A binder at this site on a Propionibacteriaceae protein, the NIF system FeS cluster assembly NifU C-terminal domain-containing protein, had to reconcile different kinds of chemistry. A largely polar loop lay among tryptophans, valines and charged side chains, and covering the greasy surface meant taking water from polar groups that would then need new partners.

Target sequence: MTRAIHPQSIPGEPRAVRWVTDADLPVGQVLHAPGTLGPLLEYDVLTKVMVERRGVWTWLAEDRTWTEHGPRIRDAVAAAVDLEGWEVTEGSGELLGMLAREVLEGELAGYVSSHGGHITVADATATTLELNFGGACEDCPAAASTLHDRVEASVRERYPLLTAVKRSGGPHHGSGWLGLPVPGRGR

Starting nanobody (VHH): QVQLVETGGGLVQPGGSLRLSCTASGFTFGNYDMNWVRQAPGKGLEWLSGILAGAGFTYYVDSVKGRFTISRDNAKNTLYLQMNSLQPDDTAVYFCARVKPGATSEDDLFDYWGQGTQVTVSS

This is the structural model for those sequences.
Amino acid sequence: MTRAIHPQSIPGEPRAVRWVTDADLPVGQVLHAPGTLGPLLEYDVLTKVMVERRGVWTWLAEDRTWTEHGPRIRDAVAAAVDLEGWEVTEGSGELLGMLAREVLEGELAGYVSSHGGHITVADATATTLELNFGGACEDCPAAASTLHDRVEASVRERYPLLTAVKRSGGPHHGSGWLGLPVPGRGR
Amino acid sequence: QVQLVETGGGLVQPGGSLRLSCTASGFTFGNYDMNWVRQAPGKGLEWLSGILAGAGFTYYVDSVKGRFTISRDNAKNTLYLQMNSLQPDDTAVYFCARVKPGATSEDDLFDYWGQGTQVTVSS
């Protein structure tokens, strides 16, 4: 059965396209892909392929164009998501960081800015996310806790390997004087 | 405050052409992927075509591929759909839609829609 598959831009990643799909694949960086997607990655038409819960991310090599390769890559991804033979390194700090930034700059941007605050990604591992809270978020533990929980929920929906979201640093001048770090939460 | 306004619909004979426009306001148009969707009488919504913000990639369902061309002019905040070789089954209300960043399913791809413009292809 042919799946519906839609391309999306990824903010900050001009060489990448996300192919929206509900396919049940391991989340992380793809080492080997089945079908015609495999050779595209192996022979560097695509420099990188990653999977999140709602889609497959593909990075096009610098000397290629989406106009030339897009339809072939779309067809390759659409076929591959129903095939066995995926080899995925589970989890990616790079992927988690990019997903978190997208959530912060998209879904939650209006809410965060309406409170006079800002949230940035300080660090990401394969399973943990560290956030900087600034502006009004620094001065209100209840608002910061609510925003933390909303970021965690939105990211976990796409990245189920997430085990903890924590705040960067402790009490400091400026953006760094937030309260005690929030302990990691179980799933 | 986000507004999408479609124009350019109308009555056309089979084999004819129309060019739809969608004027955007209330957001940074060039940062968003934009799509055309239609709804024929008594039918559900049918996704037709999309154009990406950053990559410039365009894509189409098979039924309109080669006949319809999506394009955008970011300086004018306008999305276009050039429709050629129109047939009676292209009769529908045509909507432009803004893609929700990070959309997680087909049912939740779009966060804002225009009012639509009627295209009628009648022999």

Nothing was tested at the bench; all structures and outcomes were computed predictions. Numbering ran sequentially along each chain, without an antibody scheme. Each variant was made from the best design so far, called the reference, and compared with it.

The first swap was A55N in the binder's CDR2, where alanine rested against target W66. The variant outperformed the starting design in silico and became the reference. Asparagine still lay against W66, and binder L52 gained contact with target S9. The larger side chain may have adjusted the seating of the loop, but the contacts offered no firm explanation.

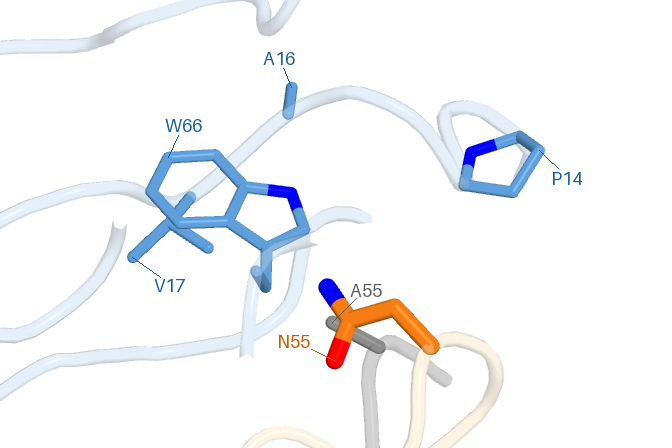
A55N near target V17 and W66, with the old side chain gray, the new one orange and target residues blue. Dashes in these pictures mark polar contacts in a single prediction; a bond that most other predictions lack is treated as absent in the text.

Y59R replaced a CDR2 tyrosine that leaned on target P7. The modelled interface deteriorated sharply, and tyrosine stayed. The nanobody took a different pose in which arginine found no lasting partner. A flexible cation was probably a poor substitute for a flat ring against proline.

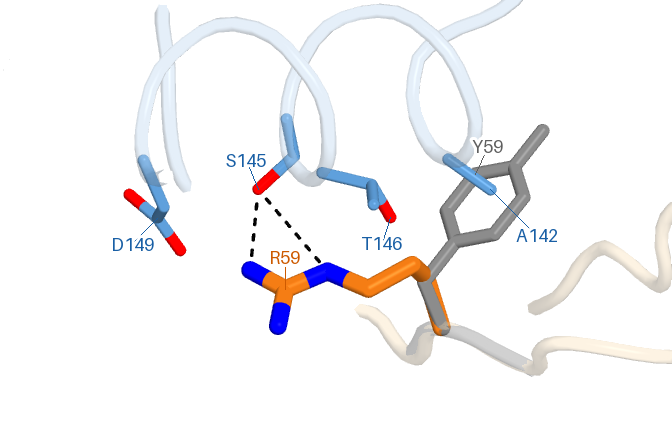
Y59R with the old binder laid onto the new pose, near target A142, S145, T146 and D149.

D33E and F57M came together. In CDR1, D33 hydrogen-bonded to the backbone and side chain of target S9, while F57 in CDR2 nestled among target P7, W19, W66, G70 and P71. The variant underperformed by a wide margin in silico and was dropped. Glutamate kept only the backbone bond, methionine lost P71, and binder L52 parted from S9. Either the longer acid or the missing ring could have been responsible.

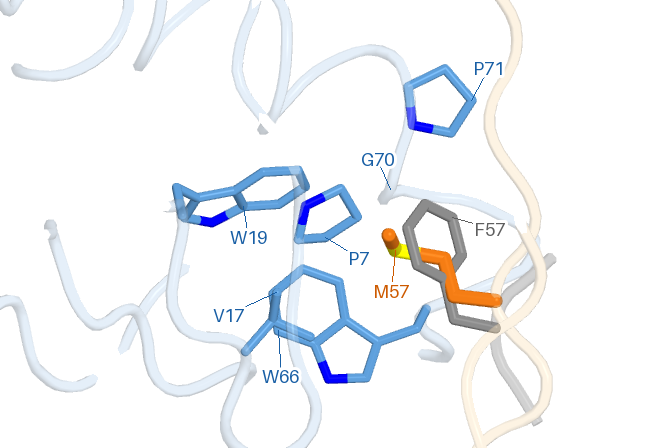
F57M among target P7, W19, W66, G70 and P71.

F57Q changed the same ring in its nonpolar patch, and was paired with A103Y in CDR3, where the alanine backbone hydrogen-bonded to target Q8. In silico, the pair greatly underperformed the reference, which stood. No reliable pose emerged. A polar amide among tryptophans and prolines, or a bulky ring in place of a methyl group, might each have disrupted the fit.

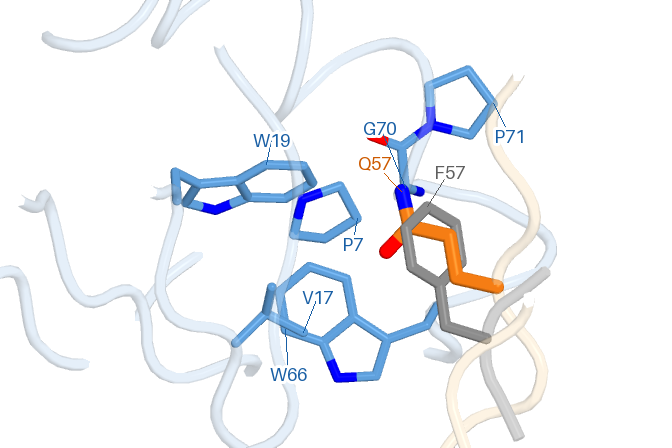
F57Q with target P7, W19, W66 and P71.

K100R and A103S both fell in CDR3, where lysine only grazed target Q8 and alanine bonded to it through the main chain. The modelled interface improved, and both swaps entered the reference. Arginine remained at the fringe of Q8, while serine hydrogen-bonded to Q8 and used its backbone to engage target R18. The small hydroxyl offered a plausible explanation, although neither swap was tested alone.

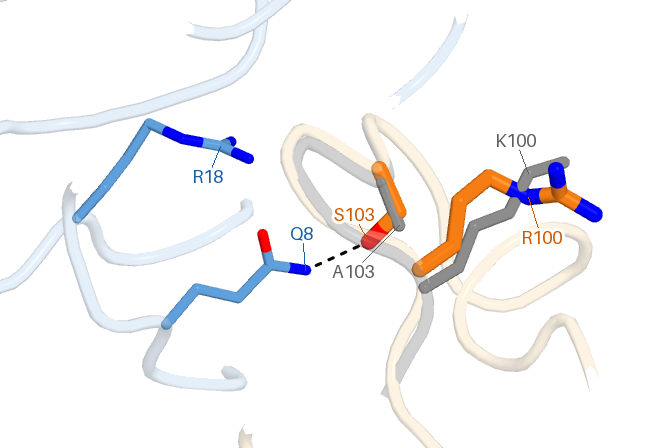
A103S and K100R beside target Q8 and R18.

D33N removed the charge from the binder's partner for target S9, and N55I put a branched hydrocarbon at the position touching target W66. This variant underperformed in silico and was set aside. Isoleucine still met W66, but N33 no longer hydrogen-bonded to S9. Binder L52 and V99 lost contact with target Q8 and S103 lost its bond to it, although the R100 backbone gained one. The disturbed polar network suggested a role for D33N without excluding N55I.

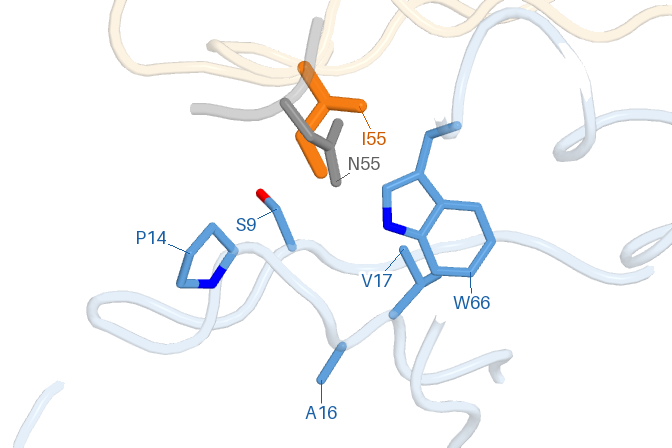
N55I near target S9, V17 and W66.

L52F was combined with S103N. The CDR2 leucine sat against target P7, Q8, S9 and V17, and the serine bonded to target Q8 and R18. A severe deterioration of the modelled interface followed, so neither was kept. The nanobody could not be placed with confidence. Both swaps added bulk near Q8, making crowding a possible cause.

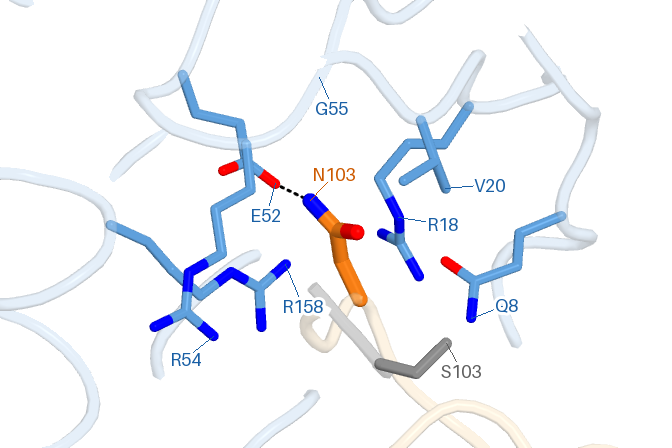
S103N with target Q8, R18, V20 and R54.

L52Y changed only the leucine lying against target P7, Q8, S9 and V17. It underperformed heavily in silico, leaving the reference unchanged. Again the pose was uncertain, so no new contacts could be read. The space that held a branched aliphatic side chain perhaps could not accommodate a rigid phenol.

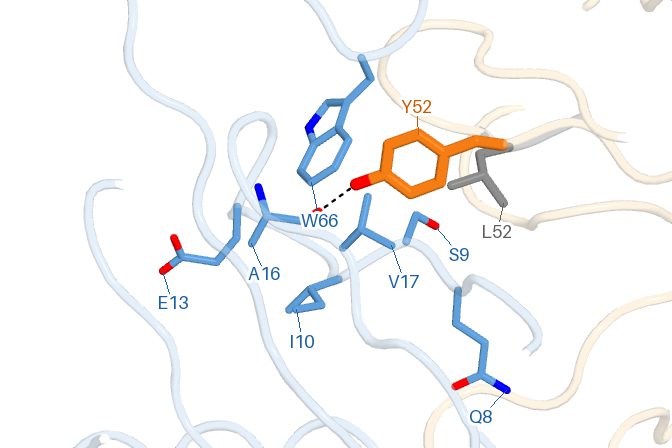
L52Y near target Q8, S9, V17 and W66.

D33E returned alongside Y59F. Aspartate held target S9, and tyrosine at this stage touched target P7 and R74. The modelled interface deteriorated greatly, and the pair was discarded. Glutamate abandoned S9 for a hydrogen bond to target H6, while phenylalanine lay against H6 and P7. The backbone of binder A53 picked up S9, and binder S103 switched to a backbone bond with target Q8. An extra methylene seemed to misplace the carboxylate, though losing the tyrosine hydroxyl may also have mattered.

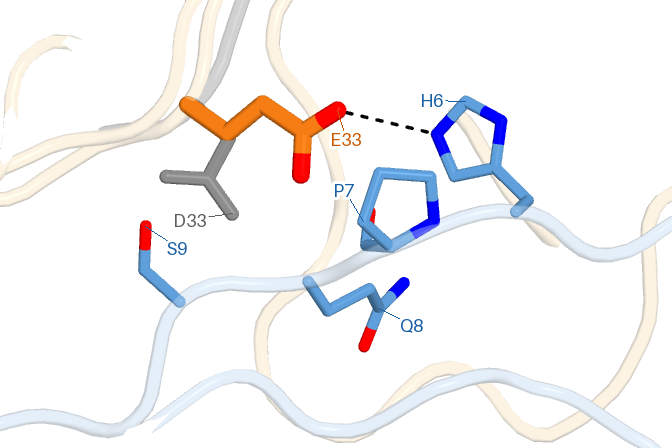
D33E beside target H6, P7, Q8 and S9.

Y59P and G102A altered the ring against target P7 and R74 and a CDR3 glycine whose backbone bonded to target Q8. Together they underperformed in silico and were not carried forward. Proline retained only P7, with binder framework residue W47 now reaching R74. Alanine touched target E102 instead of bonding to Q8, and binder S103 lost its bonds to Q8 and target R18. Both swaps restricted the backbone, which may have shifted the loops.

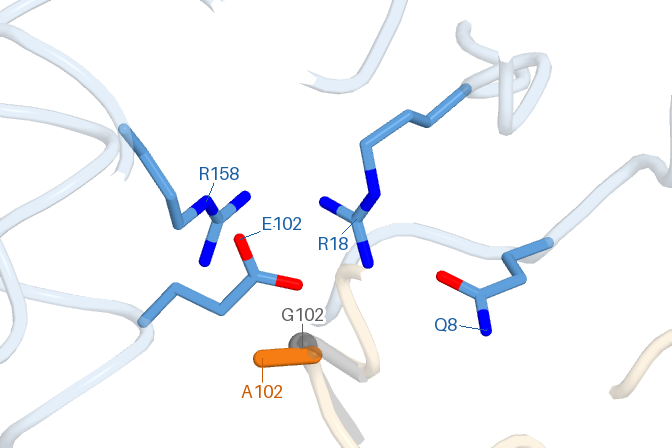
G102A with target Q8, R18, E102 and R158.

V99D put an acid in place of a CDR3 valine that rested on target Q8. With this swap the modelled interface improved, giving a new reference. Aspartate hydrogen-bonded to target H6 and Q8. The backbones of binder A53, R100 and G102 also gained bonds to target S9, Q8 and E102, respectively, while binder W47 lost touch with H6. The carboxylate probably satisfied polar groups that valine could only cover.

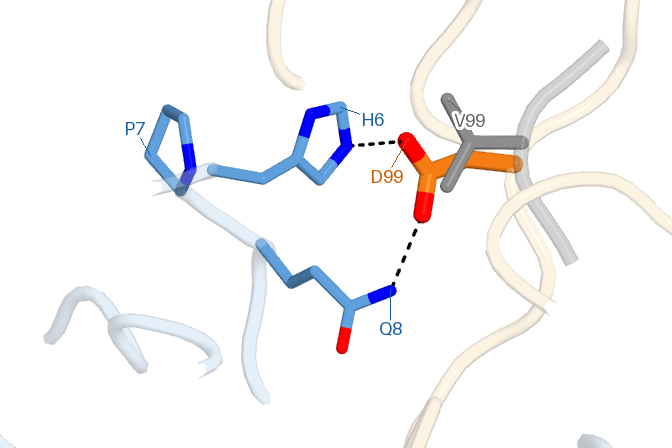
V99D beside target H6, P7 and Q8.

G102Y added a ring to the binder glycine whose backbone now bonded to target Q8 and E102. The variant underperformed in silico, and glycine remained. Tyrosine spread over target P11, E102, E105 and G106, but the glycine's hydrogen bonds vanished, as did bonds from binder S103 to target Q8 and R18. The alanine variant had shown the same losses at S103, suggesting that a side chain here distorted the loop at a cost that extra surface did not repay.

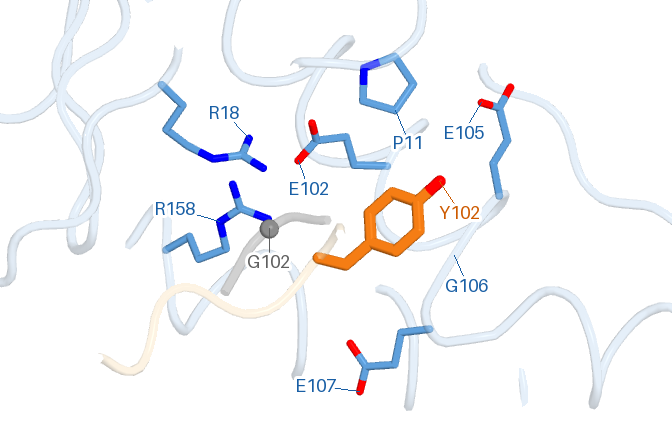
G102Y among target P11, E102, E105 and G106.

T104E replaced a CDR3 threonine lying against target R54, E157 and R158. The modelled interface was essentially no better or worse, and the reference was retained. Glutamate still touched the arginines but came close to the like charges of target E107 and E157. Attraction and repulsion may have roughly cancelled.

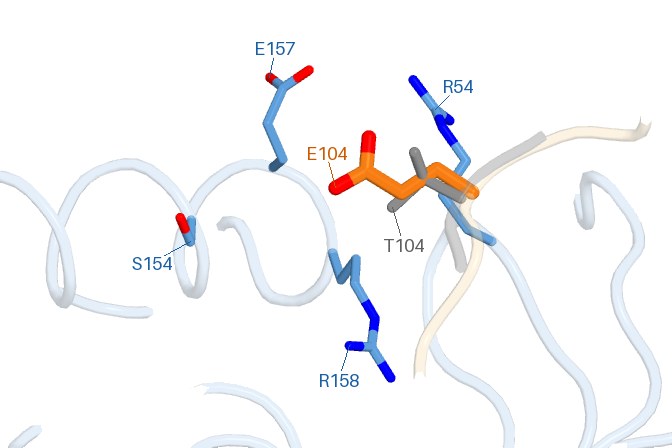
T104E near target R54, E157 and R158.

S103T and L109F enlarged the CDR3 serine bonded to target Q8 and R18 and the CDR3 leucine touching target H6 and V20. The modelled interface deteriorated, and both were left behind. Phenylalanine kept the leucine's partners, whereas threonine lost the hydrogen bonds and merely brushed the target. Binder A53 also lost its bond to target S9, and binder T104 left target E157. Threonine's added methyl may have displaced the loop, but its effect could not be separated from the ring's.

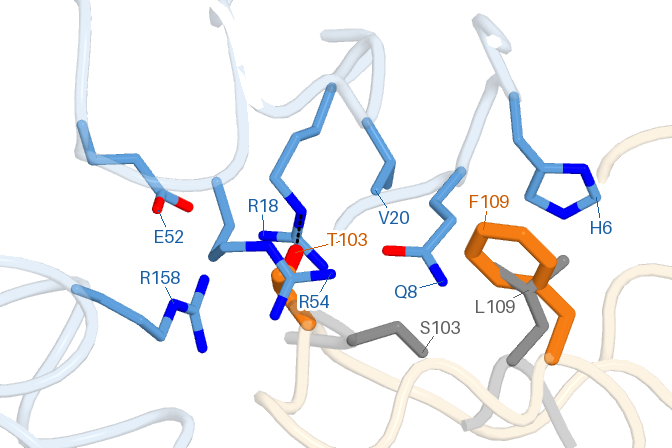
S103T and L109F with target H6, Q8, R18 and V20.

R100K was paired with T104V. The arginine by now formed a salt bridge with target E107 and a backbone bond to target Q8, while the threonine met target R54, E157 and R158. In silico the variant ran about level with the reference and did not replace it. Lysine kept the backbone bond without the salt bridge, and valine preserved the threonine's contacts. Neither that bridge nor the hydroxyl appeared essential, unless the swaps offset each other.

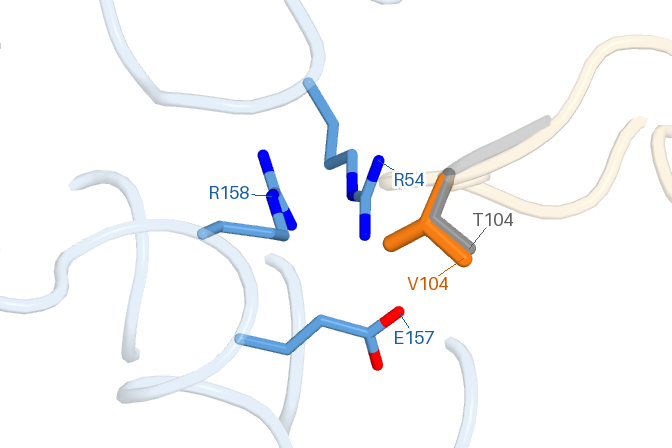
T104V beside target R54, E157 and R158.

L52F was tried with S105R. Leucine contacted target P7, Q8 and V17, and the CDR3 serine scarcely reached target V20. This pair underperformed severely in silico and was rejected. Phenylalanine kept those partners and added target S9, but binder D33 fitted less closely against S9, A53 lost its bond there, and binder N55 left target W66. The new arginine lay against the like charge of target R54. Crowding in CDR2 and charge repulsion were both plausible causes.

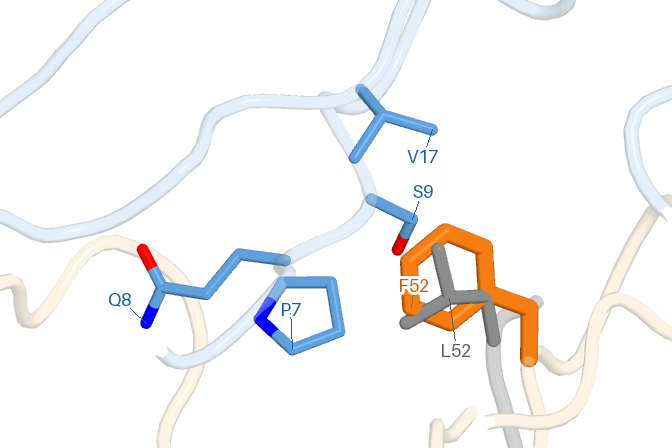
L52F among target P7, Q8, S9 and V17.

The best design overall carried A55N, V99D, K100R and A103S. It far outperformed the starting nanobody in silico, and its interface was predicted with confidence.

Final sequence: QVQLVETGGGLVQPGGSLRLSCTASGFTFGNYDMNWVRQAPGKGLEWLSGILAGNGFTYYVDSVKGRFTISRDNAKNTLYLQMNSLQPDDTAVYFCARDRPGSTSEDDLFDYWGQGTQVTVSS

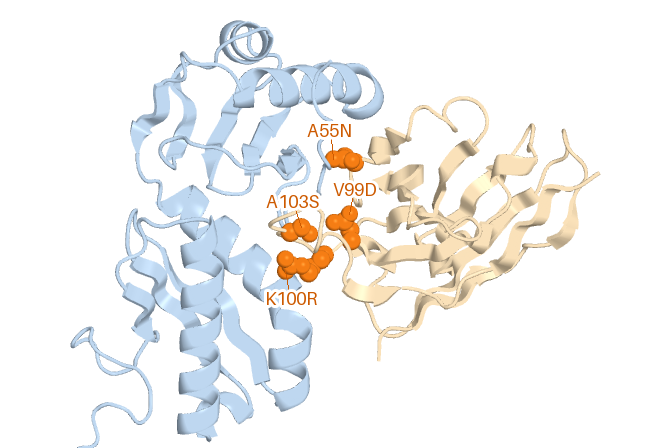
The whole final complex, with the target pale blue, the binder pale orange and side chains that differ from the start as orange spheres.

The predictions favored short polar side chains facing the target loop from H6 to S9: binder D33 for S9, D99 for H6 and Q8, and S103 for Q8, with its backbone reaching target R18. Of these, only D99 was isolated by a single swap, and S103 arrived with R100. Glycine at binder position 102 appeared to preserve this network. In CDR2, the predictions favored leucine at 52, asparagine at 55 beside target W66, phenylalanine at 57 in the tryptophan and proline patch, and tyrosine at 59 against target P7. Binder position 104 seemed tolerant of glutamate or valine.

Single swaps argued against tyrosine at binder positions 52 and 102 and arginine at 59. Paired swaps, less decisively, argued against lengthening or neutralizing D33, placing phenylalanine at 52, removing the ring at 57, enlarging S103, or setting a positive charge beside target R54.